The binder covers a stretch of β-sheet and neighbouring loops on a TIGR04255 family protein from an unclassified Methanohalophilus. This surface is largely polar, with glutamates and arginines around a small hydrophobic patch.

Target sequence: MKYKSNYITHAICRINFPNILDFNQFNPPKSFQKDVSSDFPLTDVQDSDTSDDAKEWVFSDKKNTKIVAISNTYLQIEYTKYTTFERFYEGIKKIINTFTDLYHVKHIITTELRYINEIILREGNTFDWKNIIDDKLLFNSSNFVDESHSILRSMQTFEFMKNDNRIIFTFGTPNSEYPEPISRKEFLLDYNVSYDDLLEISDVFDKIKEFNEIISDMFENSIGDELRAKMGVIEND

The binder is a nanobody that starts as: QVQLQESGGGLVQAGGSLRLSCAASGNSADFFRMGWYRQAPGKEREFVAAISYNGVANYADSVKGRFTISRDNAKNTVYLQMNSLKPEDTAVYYCASPYTDYWGQGTQVTVSS

Predicted complex (target, then binder):
Amino acid sequence: MKYKSNYITHAICRINFPNILDFNQFNPPKSFQKDVSSDFPLTDVQDSDTSDDAKEWVFSDKKNTKIVAISNTYLQIEYTKYTTFERFYEGIKKIINTFTDLYHVKHIITTELRYINEIILREGNTFDWKNIIDDKLLFNSSNFVDESHSILRSMQTFEFMKNDNRIIFTFGTPNSEYPEPISRKEFLLDYNVSYDDLLEISDVFDKIKEFNEIISDMFENSIGDELRAKMGVIEND
Amino acid sequence: QVQLQESGGGLVQAGGSLRLSCAASGNSADFFRMGWYRQAPGKEREFVAAISYNGVANYADSVKGRFTISRDNAKNTVYLQMNSLKPEDTAVYYCASPYTDYWGQGTQVTVSS
Repeated sequence: MKYKSNYITHAICRINFPNILDFNQFNPPKSFQKDVSSDFPLTDVQDSDTSDDAKEWVFSDKKNTKIVAISNTYLQIEYTKYTTFERFYEGIKKIINTFTDLYHVKHIITTELRYINEIILREGNTFDWKNIIDDKLLFNSSNFVDESHSILRSMQTFEFMKNDNRIIFTFGTPNSEYPEPISRKEFLLDYNVSYDDLLEISDVFDKIKEFNEIISDMFENSIGDELRAKMGVIEND
Repeated sequence: QVQLQESGGGLVQAGGSLRLSCAASGNSADFFRMGWYRQAPGKEREFVAAISYNGVANYADSVKGRFTISRDNAKNTVYLQMNSLKPEDTAVYYCASPYTDYWGQGTQVTVSS
């Protein structure tokens, strides 16, 4: 189902590959920078998230809505102003093809897609998510606490397999005002799907489509019709 | 590795101003909701301000109108502009990503009368 608006704060695609030696802190990735500079003119460097000895080079657009990070073992594409999967997917293909062609990366050892939704509502009772979030995501907290308890946060993480894909689903009321009791109507839906086995580059793109279908189906099963109305259903193609 | 580094604390006279900074290193998805929290001696840690990745902010009642939270996503940095400071604002101020439970070391703010 398509919507006029969304609650996605981050849409992230990540691939991991065997260590490449083409660039490092002493020979930075100038060619990649040049190849992406028209769309990603801003550059920064930080420590890799996988090793203290490796660097991560970050390339972003002027508004910081599209971010590409590269290191010797991974490439990550991140949109922080999400519109459609079609646009995200085209960006993913362009960046992955640019990088893998330049550095001759043949094998991908992990492929990952993640959508983070932060649902912040200003109206209604703080604890009443009925018809907004599916009851299956709300049931357990109501069985153990009542109005005499000050609830500080309520989060669950499920990790399971579907068609050889690993899914990590994190959801609940994380509370931006922690450690104060929950007083704001905030809900997190964080979907992370990965495939941890060898793929050729062309197969990576089909896996990303499959991951998007998995996450879209999970999202539709996570929400109620009141939230659909707030997002605005688009019925035409 | 996710790391949060606060700076900008210090001693200031009542009615004065300070600007705190929090530099975050690591994946930006771990920092989509960031905030400032404080703890005075002998008191529990309390909420000060939080900001979403898209700039939507919320504030504790005690600081509304005096403090402003902002962020520069290109620098992965969150700021707290503190104006019209009062002795009651004296505390250790922590930068945090409360959704992912990452906390900084804290920076001391002392407001003298």

All structures and binding effects here are inferred by computation, not observed. Numbering runs sequentially along each chain rather than following an antibody scheme. Each round edits the baseline, meaning the best design so far.

## Round 1: Tyr99→Val

What does Tyr99→Val do in the binder's CDR3?

It is predicted to weaken binding greatly. Tyr99 hydrogen-bonds to target Glu118 and rests against Pro174 and Ser176. The valine variant cannot be placed reliably, so blaming the missing ring and hydroxyl is only an inference.

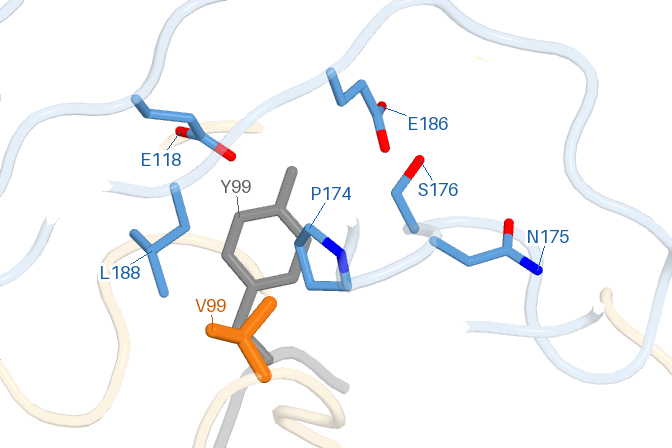
Tyr99→Val, with the old side chain gray, the new one orange and target residues blue, including Glu118, Pro174 and Ser176. Each close-up shows one of several predicted models, with close polar atoms joined by dashes; a bond that most other predictions lack is treated as absent in the text.

## Round 2: Pro98→Val

How does the adjacent edit, Pro98→Val, fare?

Predicted affinity is lower. Valine still touches target Ser176, but the backbone hydrogen bond to target Arg153 disappears, perhaps because the loop shifts.

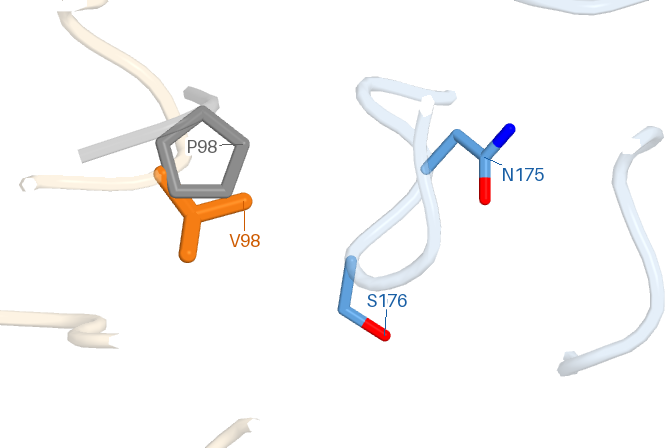
Pro98→Val beside target Asn175 and Ser176.

## Round 3: Tyr53→Arg

What follows from Tyr53→Arg in CDR2?

Predicted binding is stronger, and this design becomes the baseline. Tyrosine lies against target His10 and Thr80 and hydrogen-bonds to Asn64. Arginine keeps that packing and trades the hydrogen bond for a salt bridge with target Glu78. The charge pairing plausibly explains the gain, though CDR1 contacts also rearrange.

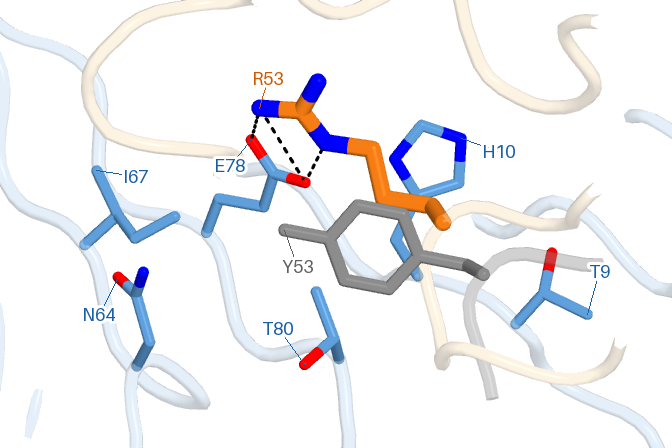
Tyr53→Arg with target His10, Asn64, Glu78 and Thr80.

## Round 4: Arg33→Tyr

In CDR1, what is the effect of Arg33→Tyr?

The variant is a much poorer predicted binder. Tyrosine packs against target Glu118 and Ser176 as arginine does, but cannot form its salt bridge with Glu118. That loss apparently outweighs any relief from removing a positive charge near target Arg184.

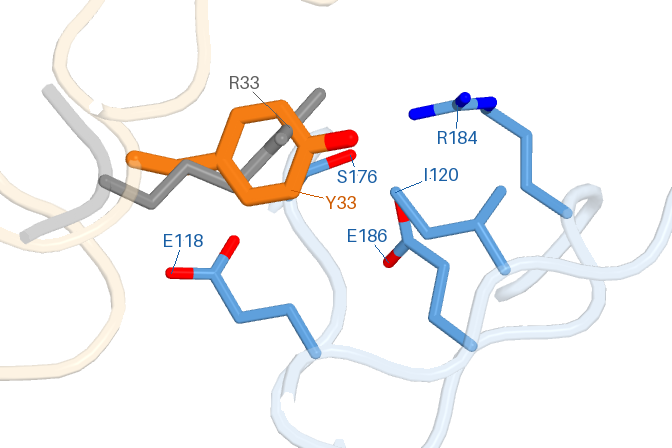
Arg33→Tyr near target Glu118, Ser176 and Arg184.

## Round 5: Pro98→Thr

How does Pro98→Thr in CDR3 compare with the baseline?

Predicted affinity is essentially unchanged, so proline stays. Both residues make the backbone hydrogen bond to target Arg153. Since the similarly shaped valine loses it, the bond may matter more than proline's ring.

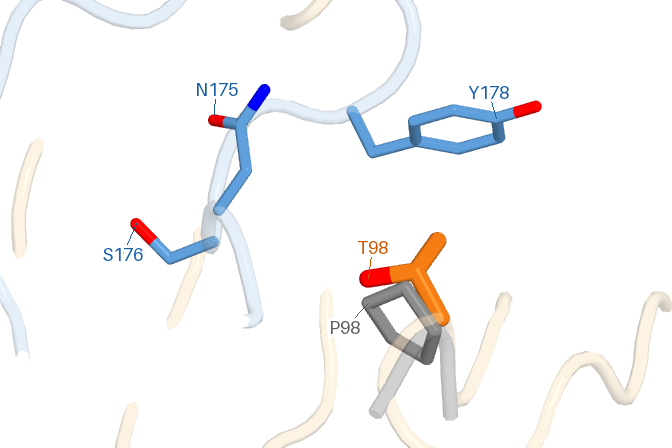
Pro98→Thr alongside target Asn175, Ser176 and Tyr178.

## Round 6: Arg33→Gln

What happens when Arg33→Gln puts an amide in CDR1?

The predicted effect is negative. Glutamine still meets target Ser176 but loses the packing and salt bridge with Glu118. Polarity alone seems an inadequate substitute for arginine's reach and charge.

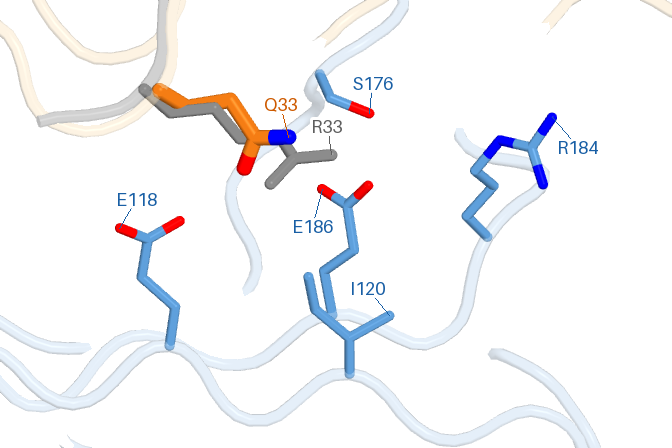
Arg33→Gln with target Glu118, Ser176 and Arg184.

## Round 7: Phe32→Tyr

What comes of adding a hydroxyl in CDR1 through Phe32→Tyr?

Predicted binding is about the same, and the edit is not kept. Phenylalanine sits against target His10, Ile116 and Leu188. Tyrosine gives up the His10 contact and adds hydrogen bonds to target Arg114 and Asp190. These may merely repay the cost of taking polar groups out of water.

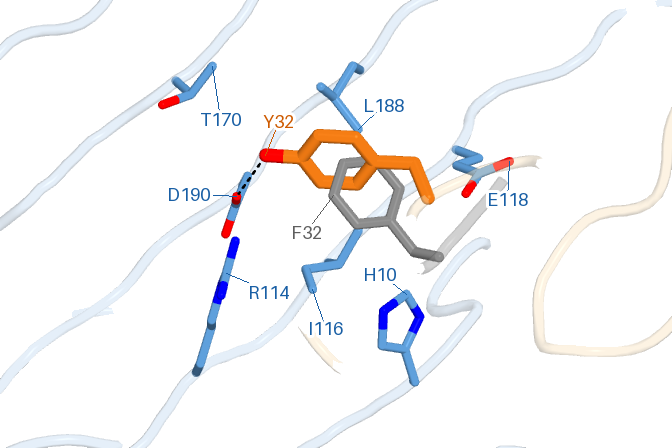
Phe32→Tyr among target Arg114, Ile116, Leu188 and Asp190.

## Round 8: Phe32→Thr

What comes of a smaller side chain there, Phe32→Thr?

The edit is predicted to strengthen binding and joins Arg53 in the baseline. Threonine leaves target Leu188 but retains His10 and Ile116, adds packing with Thr9 and Glu118, and hydrogen-bonds to His10. Its methyl and hydroxyl probably suit this boundary between hydrophobic and polar surface.

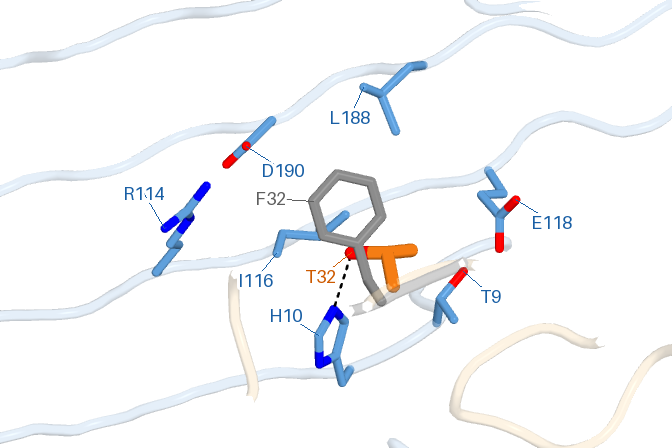
Phe32→Thr among target Thr9, His10, Ile116 and Glu118.

## Round 9: Arg53→Tyr

With binder Thr32 in place, what does the CDR2 reversal Arg53→Tyr do?

Predicted affinity is lower. The salt bridge with target Glu78 becomes a hydrogen bond, and binder Thr32 loses much of its packing. Together with round 3, this suggests that Glu78 favors a charged partner.

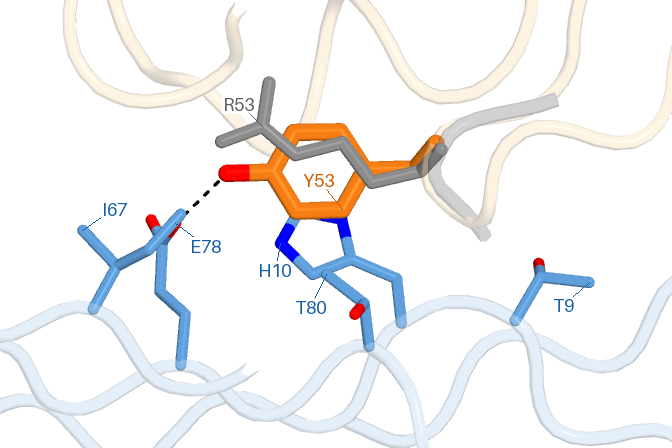
Arg53→Tyr near target His10, Glu78 and Thr80.

## Round 10: Arg33→Ala

How does the design respond to Arg33→Ala in CDR1?

Predicted binding is far weaker. Alanine only grazes target Glu118, losing the salt bridge and the Ser176 contact, while binder Thr32 loses its hydrogen bond to target His10. Tyrosine, glutamine and alanine all lack the positive charge, making its loss the likely shared cause.

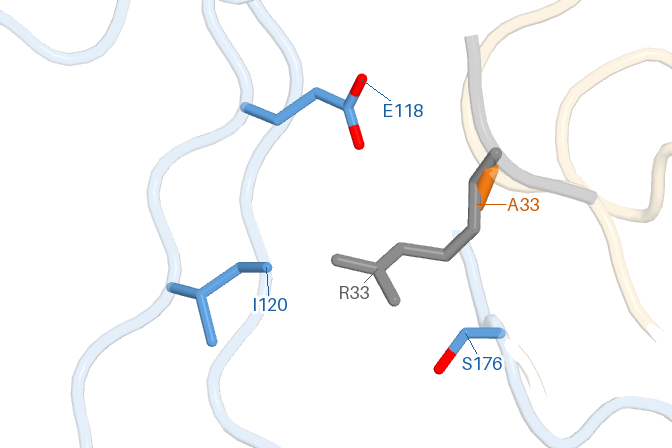
Arg33→Ala with target Glu118, Ile120 and Ser176.

## Round 11: Ser52→Ala

What results when Ser52→Ala removes a hydroxyl from CDR2?

The design is a poorer predicted binder. Serine hydrogen-bonds to target Glu118, whereas alanine makes only glancing contact with Glu118 and Thr9. The hydroxyl appears to be a useful donor to that carboxylate.

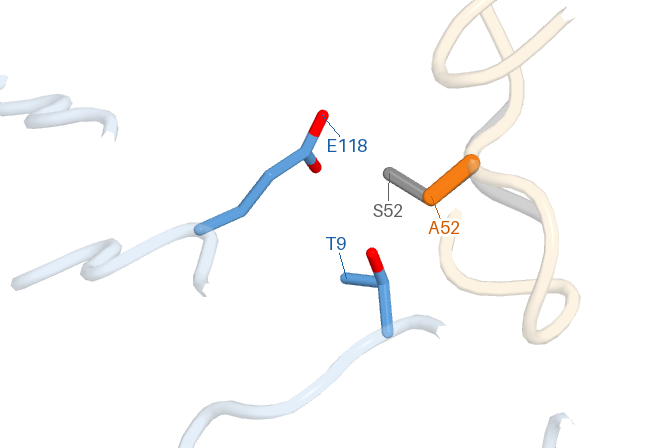
Ser52→Ala beside target Thr9 and Glu118.

## Round 12: Asn27→Leu

Where does Asn27→Leu, in CDR1, leave the design?

Predicted affinity is much lower. Asparagine hydrogen-bonds to target Gln76; leucine, similar in size but nonpolar, instead lies against the charged Asp49. Binder Ser28 and Thr32 also lose hydrogen bonds to target Glu78 and His10, respectively, suggesting that the disturbance spreads along the loop.

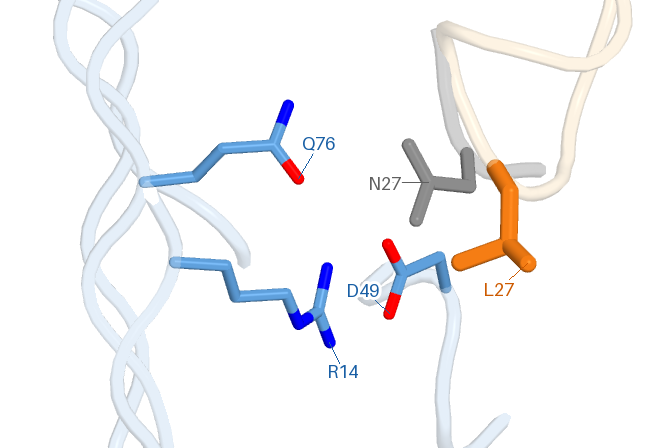
Asn27→Leu near target Arg14, Asp49 and Gln76.

## Round 13: Asn54→Gly

What difference does Asn54→Gly make in CDR2?

It is predicted to weaken binding. Asparagine rests on target Thr9, which glycine scarcely reaches, and binder Ser52 loses its hydrogen bond to target Glu118. Lost packing and a more flexible loop could both contribute.

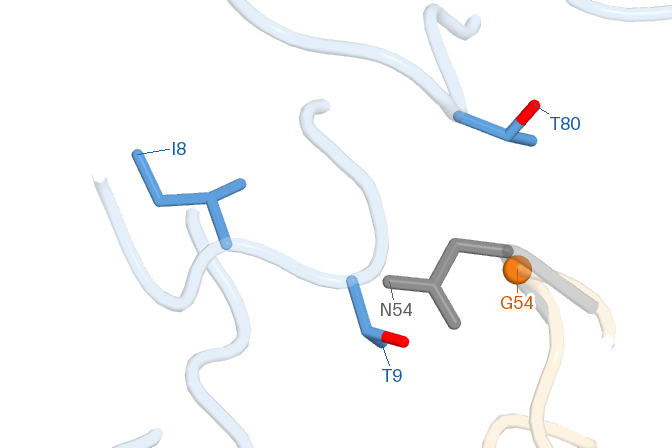
Asn54→Gly with target Ile8, Thr9 and Thr80.

## Round 14: Asp101→Trp

How does Asp101→Trp play out in CDR3?

The predicted effect is negative. Aspartate forms a salt bridge with target Arg153, while tryptophan lies against Arg153 and Met155. The added packing seemingly fails to make up for the charge pair.

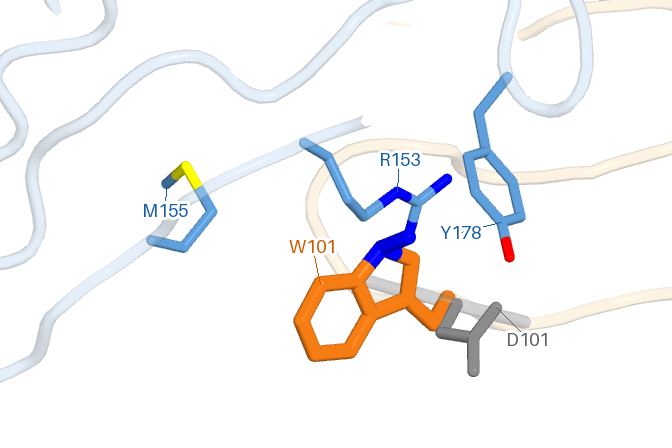
Asp101→Trp alongside target Arg153, Met155 and Tyr178.

## Round 15: Ser52→Arg

What happens when Ser52→Arg adds a positive charge to CDR2?

Predicted binding is much weaker. Arginine replaces serine's hydrogen bond to target Glu118 with a salt bridge and touches Thr9 and Ile120, so its own contacts do not explain the drop. Binder Thr32, however, loses its packing with target Thr9 and Glu118, which hints at crowding.

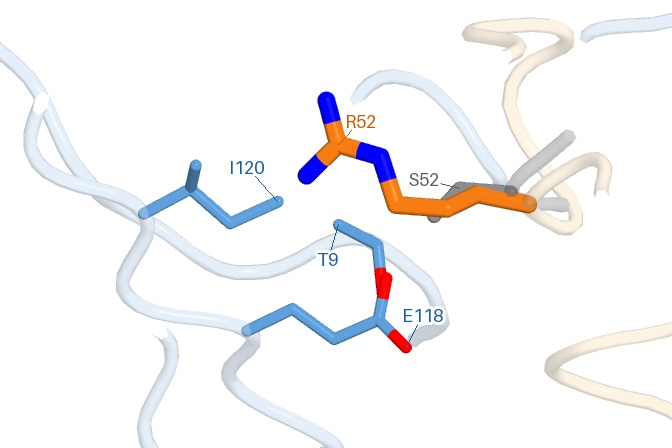
Ser52→Arg with target Thr9, Glu118 and Ile120.

## What the predictions favor

The best design carries Phe32→Thr + Tyr53→Arg and is a far better predicted binder than the starting nanobody.

Its sequence is: QVQLQESGGGLVQAGGSLRLSCAASGNSADFTRMGWYRQAPGKEREFVAAISRNGVANYADSVKGRFTISRDNAKNTVYLQMNSLKPEDTAVYYCASPYTDYWGQGTQVTVSS

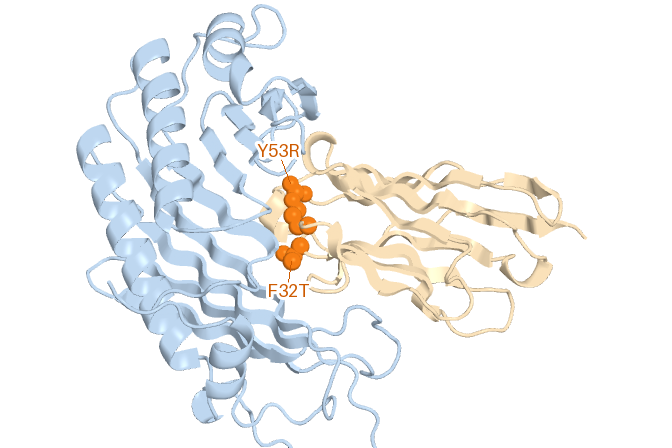
The final complex, with the target pale blue, the binder pale orange, and binder Thr32 and Arg53 as orange spheres.

The predictions favor matched charges and well-placed hydrogen bonds. Target Glu118 is central, and is best served by arginine at binder position 33, a small hydroxyl at 52 and tyrosine at 99. Binder Arg53 pairs with target Glu78, and binder Asp101 with target Arg153.

Elsewhere on the binder, the predictions prefer an amide at 27 facing target Gln76, a compact threonine at 32 against target His10, and asparagine at 54 on target Thr9. Position 98 accepts proline or threonine, both of which preserve the backbone bond to target Arg153.

They disfavor neutralizing the paired charges, trimming side chains that reach the target, replacing polar partners with hydrophobic ones, and putting a bulky residue at 52, even one that offers a salt bridge.